Design review of a nanobody against a Thermotogales DUF503 protein

The starting design was a nanobody (VHH) that sat against helices and neighbouring loops of a DUF503 domain-containing protein from Thermotogales, making contact through all three CDRs. Every structure and outcome described here is a model prediction, not an experimental result.

Target sequence: MITVFVGVLHIKFRLFGVKSLKDKRSVIKNLISRISKDYNVSIIETDSTNSKNWASIGVAMVGKDRNHIDRIFDKIVDFVEYRMGLSVIDEEREVF

Starting nanobody: QVQLVESGGGLVQPGGSLRLSCAASGSISGIYYMGWYRQAPGEQRESVASMLYGLLTDYADSVKGRFTISRDNAKNTVALQMNSLKPEDTAVYYCHAKFGRRGEEYDYWGQGTQVTVSS

A model of the two together, with the target as the first chain:
């Protein structure tokens, strides 16, 4: 028996001070790149709205137990809000 | 508590260069904006340069091409490289930081560092 869990995380957040959609894209690309370098996850931008003030990302990972996945997701949420300063307004996660 | 500490000010001749640094200390989290303002005696405080999300930069027209804002990712600092300095750049330079969370913004100012450009 092989024990493998799959976690999925969605984060919606607000950007302050962004003046254009081009600048928003640069911030989101930078965010995704930094998370990918620090964590063994799959990550994409999920929000398709034409708003410079909002964005969302989707994250997936595998792990050996639910607590491990939850700790990594907690670190990712903290990174988004407290390291990048992107204001998290909604977070949903599931572990299968 | 966030405390901002500026360094690198001083006296320099016209045409010279200085590098200002701003370190954020204490429990630092959630900074989305770091920037530099300056105020000369009898003048209003003005924005000089800023950096948003460690990436997006903006400059006052009077300093474009002469000043460069940068962030040291290995250190929690932001710097302002000031080249081709002019007497009108003489001012107290203040570091400014902003944090944002869910409808509330907090901002912090450093105590300032004097830059004097004179013969």
């Amino acid at each position: 028996m092989i024990t493998v869990f799959v976690g999925v995380l969605h984060i919606k957040f607000r950007l302050f001070g962004v003046k254009s959609l081009k600048d928003k894209r640069s911030v989101i690309k930078n965010l995704i790149s930094r998370i990918s370098k620090d964590y063994n996850v799959s990550i994409i931008e999920t929000d398709s709205t034409n708003s410079k003030n909002w964005a969302s990302i989707g994250v997936a990972m595998v792990g050996k137990d639910r607590n491990h996945i939850d700790r990594i997701f907690d670190k990712i949420v903290d990174f988004v809000e407290y390291r990048m300063g992107l204001s998290v307004i909604d977070e949903e996660r599931e572990v299968f | 508590q966030v405390q901002l500490v500026e360094s690198g000010g001083g006296l320099v001749q016209p045409g010279g260069s200085l590098r200002l640094s701003c370190a954020a200390s204490g429990s630092i989290s959630g900074i989305y904006y770091m920037g530099w303002y300056r105020q000369a005696p009898g003048e209003q405080r003005e924005s000089v340069a800023s950096m948003l999300y460690g990436l997006l930069t903006d400059y006052a027209d009077s300093v474009k091409g002469r000043f460069t804002i940068s962030r040291d990712n290995a250190k929690n600092t932001v710097a302002l490289q000031m080249n081709s300095l002019k007497p009108e750049d003489t001012a107290v330079y203040y570091c400014h930081a902003k944090f944002g969370r869910r409808g509330e913004e907090y901002d912090y100012w450093g105590q300032g560092t004097q830059v004097t450009v004179s013969s």

Numbering runs sequentially along each chain and follows no antibody scheme. In the nanobody's CDR1, S29 and G30 met target Y82, while Y32 lay against target F16 and G85. In CDR2, L52 and Y53 met the target loop around F16 to V18, and L55 and L56 rested on the helix carrying D23, S26, V27 and N30. In CDR3, E105 leaned on target F16.

Each candidate was made from the best design so far, called the template, and compared with it. Below, mutations are always in the nanobody, and the residues they touch belong to the target.

The first candidate carried Y53W in CDR2. The tyrosine had hydrogen-bonded to the backbone of F16 and packed against F16, V18, V27 and L86. In the Y53W variant, predicted recognition of the target was far poorer than in the template, and no reliable pose emerged. Tryptophan is bulkier and lacks the hydroxyl, so it probably could not reproduce tyrosine's fit and hydrogen bond together.

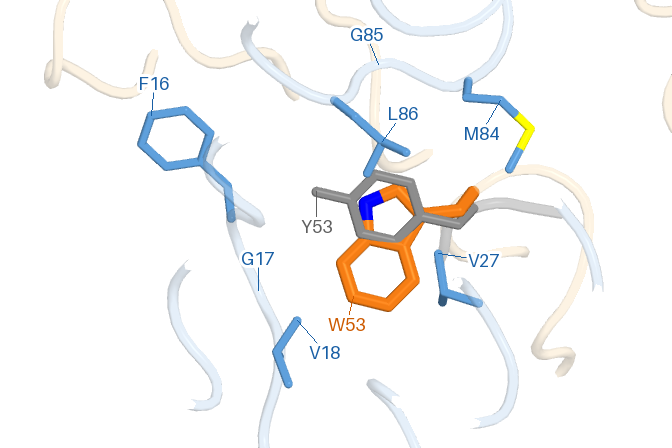
Y53W is shown with the old side chain in gray, the new one in orange and target residues, including F16, V18, V27 and L86, in blue. Each close-up shows one of several predicted models, with close polar atoms joined by dashes; only those that persist from model to model count as bonds in the text.

The next candidate combined G30L, Y53K and R102Y. G30 had formed a backbone-to-backbone hydrogen bond with Y82, Y53 had occupied its hydrophobic patch, and R102 in CDR3 had no lasting contact. The mutations appeared to impair predicted binding severely, leaving no dependable pose. A charged lysine among nonpolar side chains was a plausible cause, although its effect was not isolated.

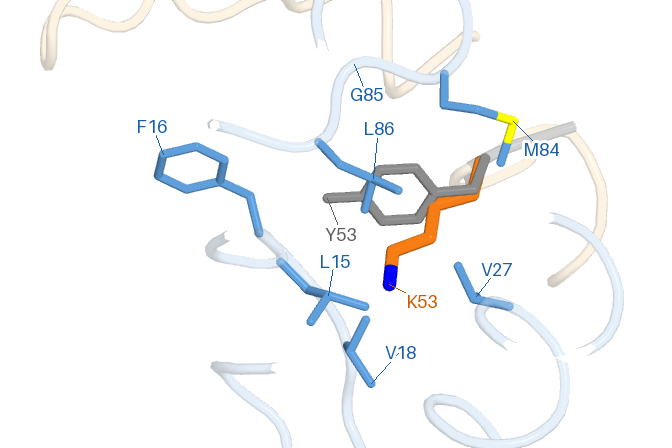
Y53K is overlaid on the template's pose near target F16, V18, V27 and L86.

G30A, Y32W and L55H came next, replacing residues that had met Y82, the F16 and G85 pair, and the helix at S26, V27 and N30, respectively. Due to these mutations, the modelled interaction was undermined. A30 lost the backbone hydrogen bond and only grazed the target, W32 additionally reached G17, and H55 hydrogen-bonded to S26 while still touching V27 and N30. The added contacts apparently did not compensate for what was given up, but no single mutation could be blamed.

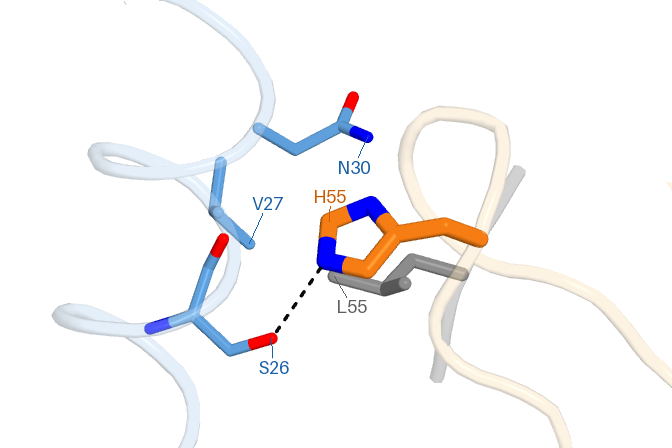
L55H is shown beside target S26, V27 and N30.

R101V, R102G and E105A all fell in CDR3, where R101 had brushed F16, R102 had been free and E105 had packed against F16. In this variant, computed recognition was far poorer than in the template, with no trustworthy pose. Shortening three long, charged side chains may have uncovered F16 or changed the loop's shape.

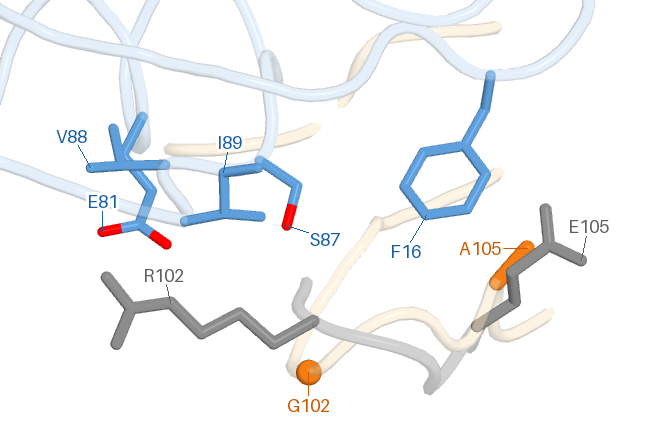
R102G and E105A are overlaid on the template's pose near target F16, E81 and S87.

Another candidate joined G30N, L52I and R102G. G30 had held the Y82 backbone, L52 had covered G17 and V18, and R102 had no regular partner. The set appeared to have essentially no effect on predicted binding, and the template was kept. N30 of the nanobody traded the hydrogen bond for packing on E81 and Y82, the similarly hydrophobic I52 retained leucine's partners, and G102 stayed unengaged. This made R102G a less likely explanation for the preceding loss.

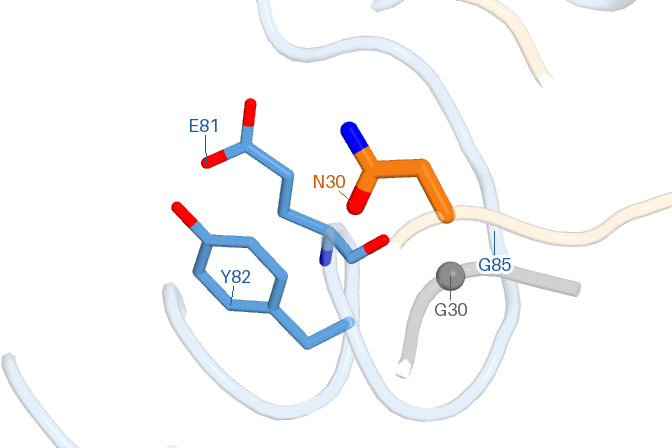
G30N is shown beside target E81, Y82 and G85.

E105G was then tested alone, removing the side chain that had rested on F16. Due to E105G, the predicted interaction was severely undermined, and no pose could be relied on. The carbon stem of glutamate had probably helped cover the phenyl ring, which glycine cannot do. Glycine might also have loosened CDR3.

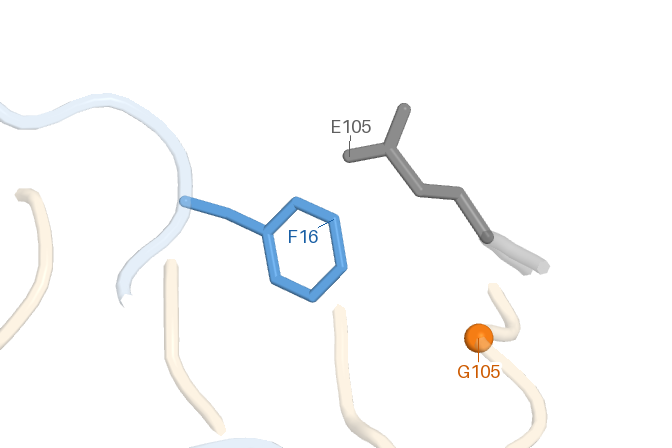
E105G is overlaid on the template's pose beside target F16.

L55S, L56F and R102K followed. L55 had covered S26, V27 and N30, L56 had covered D23 and V27, and R102 had stood clear. In this variant, modelled recognition was much poorer than in the template. S55 lost steady contact, F56 lay on S26 and V27 but not D23, and K102 grazed S87, to which the G103 backbone now hydrogen-bonded. Stripping nonpolar cover from the helix seemed the likeliest cost, though the two CDR2 mutations could not be separated.

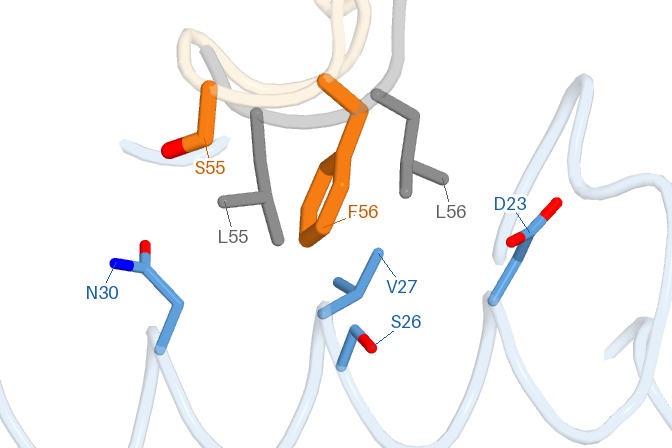
L56F and L55S are shown against target D23, S26, V27 and N30.

Y53E, L55V and D58F altered CDR2 at the tyrosine bonded to F16, the leucine on the helix and an aspartate without a steady partner. Together they appeared to impair predicted binding greatly, and the complex had no credible pose. Y53E was the main suspect because it put a charge in a hydrophobic patch, and every replacement of that tyrosine had accompanied a large loss.

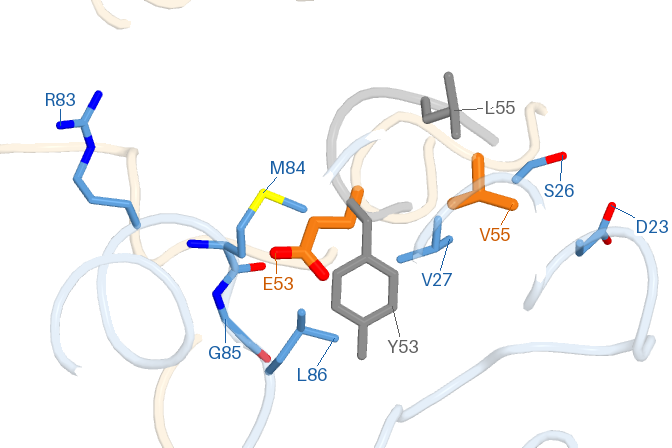
Y53E and L55V are overlaid on the template's pose near target S26, V27, M84 and L86.

The next set was Y32M, D58E and E105V. Y32 had packed on F16 and G85, D58 had been unengaged, and E105 had packed on F16. With these mutations, the computed interaction was largely undisturbed, and the template stood. M32 and V105 kept their predecessors' partners, E58 formed a salt bridge with K19, and Y53 gained contact with G85. Covering F16 thus seemed to need neither a ring at 32 nor a charge at 105, and the salt bridge brought no net gain in this combination.

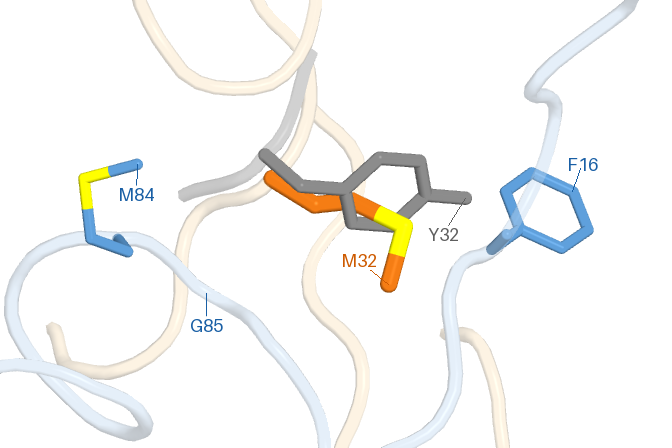
Y32M is shown beside target F16, M84 and G85.

S29G, Y32W and L55W replaced residues that had touched Y82, then F16 and G85, then S26, V27 and N30. In this variant, predicted recognition was poorer than in the template. G29 only skimmed Y82, W32 added G17, and G103 bonded to S87. However, W55 missed V27, L56 lost V27 too, and Y53 lost V18. The large indole at 55 may have pushed CDR2 out of its seat.

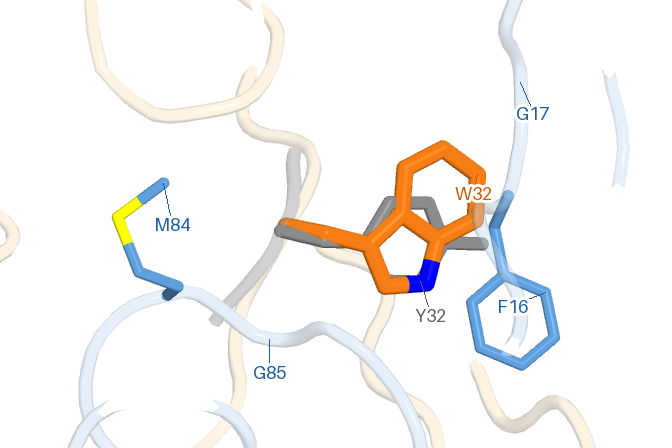
Y32W is shown beside target F16, G17, M84 and G85.

S29A, L56E and R102Y were tried together. S29 had rested on Y82, L56 on D23 and V27, and R102 on nothing consistently. They appeared to impair modelled binding severely. A29 still met Y82 and Y102 grazed S87, but E56 brought a negative charge close to D23. L55 also lost S26, and the G30 backbone bond shifted from Y82 to E81. Repulsion between the two carboxylates, in place of hydrophobic packing, was the most plausible explanation.

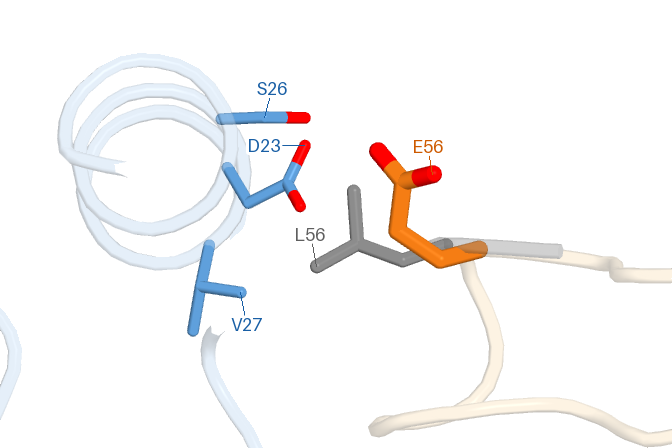
L56E is shown beside target D23, S26 and V27.

G30P, on its own, replaced the glycine whose backbone had bonded to Y82. With G30P, the predicted interaction was essentially undisturbed, and the mutation was not adopted. P30 lost the bond but packed on E81 and Y82, while Y53 picked up G85. As with asparagine, side-chain packing seemed able to substitute for the hydrogen bond, whereas alanine had supplied little.

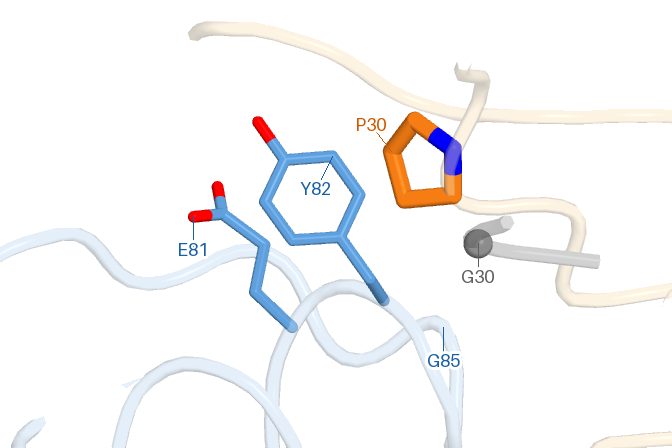
G30P is shown beside target E81, Y82 and G85.

G100S changed a CDR3 glycine that had only brushed F16. In the G100S variant, predicted recognition was improved over the template, and it became the new template. S100 packed against F16. The small side chain probably filled space beside the ring, and it may also have steadied the loop.

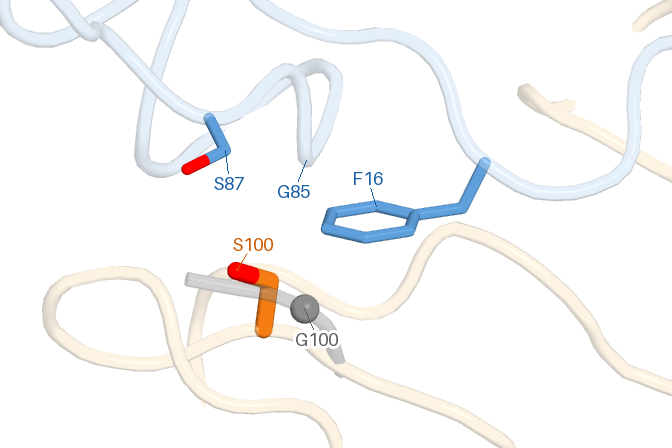
G100S is shown beside target F16, G85 and S87.

Y32W, L55V and E105W were then added to that design. Y32 had met F16 and G85, L55 had met S26, V27 and N30, and E105 had met F16. The mutations appeared to have little effect on computed binding and were not retained. W32 again reached G17, W105 kept F16, V55 touched S26 and N30, and L52 lost V18. Tryptophan was therefore tolerated at 32 in this setting, which pointed toward the accompanying mutations in the earlier Y32W losses.

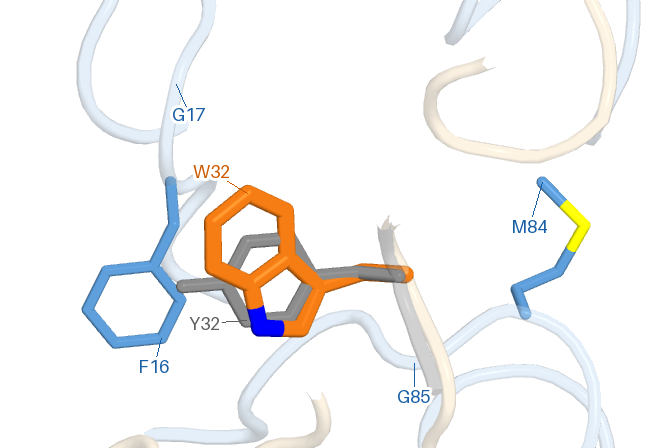
Y32W is shown with target F16, G17, M84 and G85.

S29A, L56G and G103R replaced the serine on Y82, the leucine on D23 and V27, and a CDR3 glycine that had lightly touched F16 and S87. Due to this set, the modelled interaction was badly undermined, and no convincing pose remained. Either emptying position 56 or crowding the S87 strand with arginine could have been responsible.

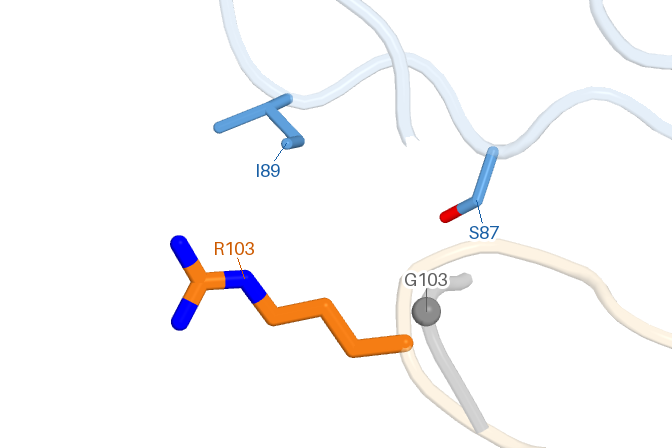
G103R is overlaid on the template's pose near target S87 and I89.

I28T, L55V and L56I came next. I28 in CDR1 had no persistent contact, L55 had packed on S26, V27 and N30, and L56 on D23 and V27. In this variant, predicted recognition was improved over the template, and all three mutations were carried forward alongside G100S. T28 remained unengaged, V55 packed on V27 and N30, and I56 on D23. The contacts did not explain the gain. Beta-branched side chains may have stiffened CDR2 while keeping it nonpolar, but no mutation could be credited individually.

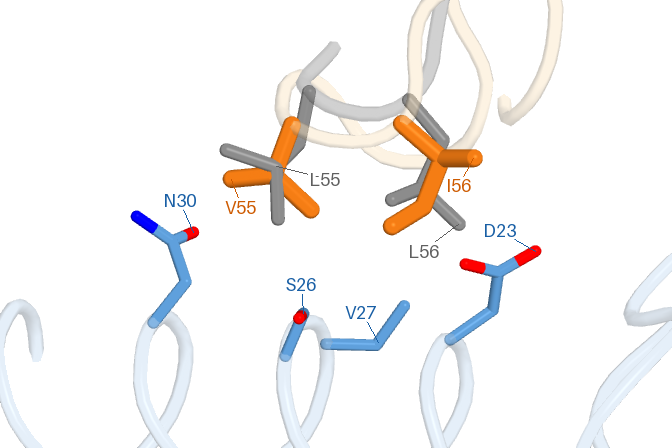
L55V and L56I are shown against target D23, S26, V27 and N30.

S29G was then tested alone, removing the side chain that had packed on Y82. It appeared to have no appreciable effect on predicted binding, and serine was kept. G29 made only glancing contact with Y82, suggesting that this packing contributed little and that S29G had not driven the earlier loss with L55W.

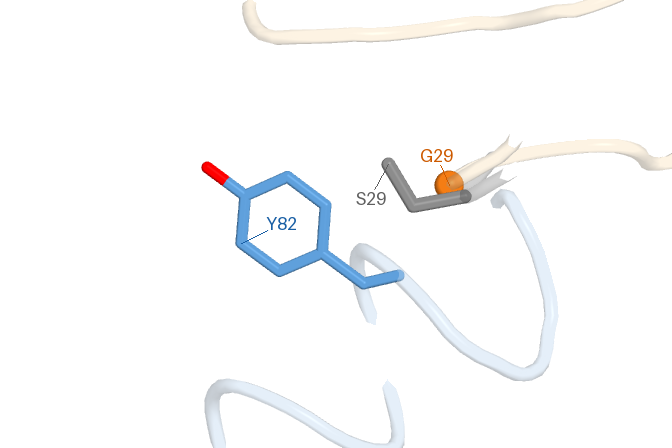
S29G is shown beside target Y82.

D107E lengthened an acidic CDR3 side chain that had no steady contact. With D107E, the computed interaction was essentially undisturbed, and the template was unchanged. E107 also stayed clear of the target, as might be expected for a conservative change outside the interface.

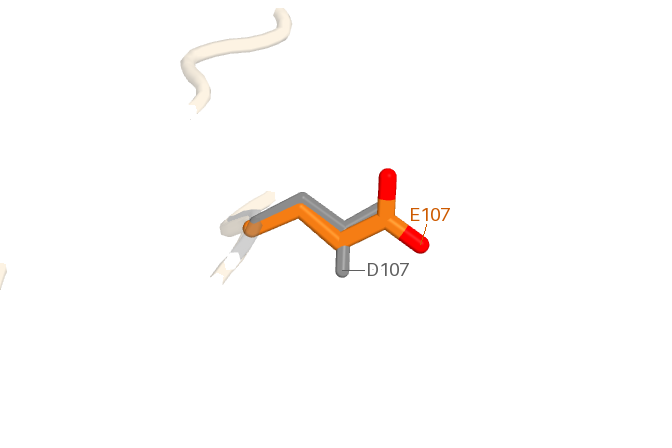
D107E is shown with no target residue close enough to be drawn.

The best design overall carried I28T, L55V, L56I and G100S. It was predicted to bind better than the starting design, with moderate confidence in the modelled interface. Its Y53 kept the hydrogen bond to the F16 backbone and packed among L15, V18, V27, M84 and L86, while its G103 backbone hydrogen-bonded to S87.

Final nanobody: QVQLVESGGGLVQPGGSLRLSCAASGSTSGIYYMGWYRQAPGEQRESVASMLYGVITDYADSVKGRFTISRDNAKNTVALQMNSLKPEDTAVYYCHAKFSRRGEEYDYWGQGTQVTVSS

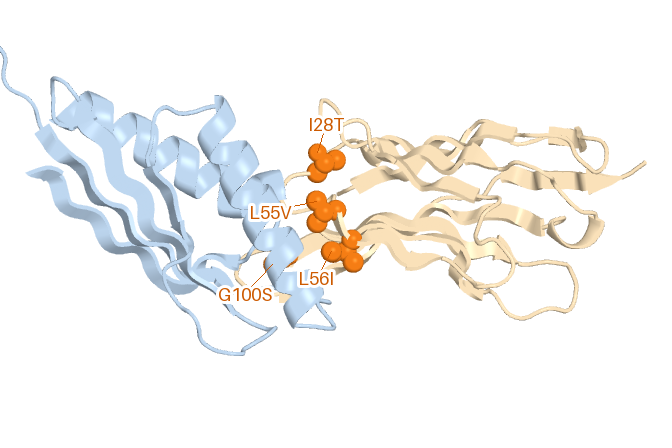
The final complex is shown with the target in pale blue, the nanobody in pale orange and the side chains that differ from the start as orange spheres.

For this target, the predictions favored tyrosine at nanobody position 53, where it could pack in the hydrophobic patch and bond to the target's F16 backbone. They also favored enclosing target F16, with serine at 100, a sizeable side chain at 32 (tyrosine, methionine or tryptophan) and enough bulk at 105 (glutamate, valine or tryptophan). Medium aliphatic residues suited 52, over target G17 and V18, and also 55 and 56, on the target helix from D23 to N30. Nanobody positions 29 and 30, near target Y82, were more forgiving, as were 102 and 107.

The predictions argued most directly against tryptophan at 53 and glycine at 105. On the weaker evidence of combined mutations, they also disfavored charge at 53, alanine at 105, polar or bulky residues at 55, glycine or phenylalanine at 56, an acid at 56 facing target D23, and arginine at 103. Extra hydrogen bonds or a salt bridge did not by themselves signal better predicted binding, and the favored designs kept close, largely nonpolar packing around target F16 and V27.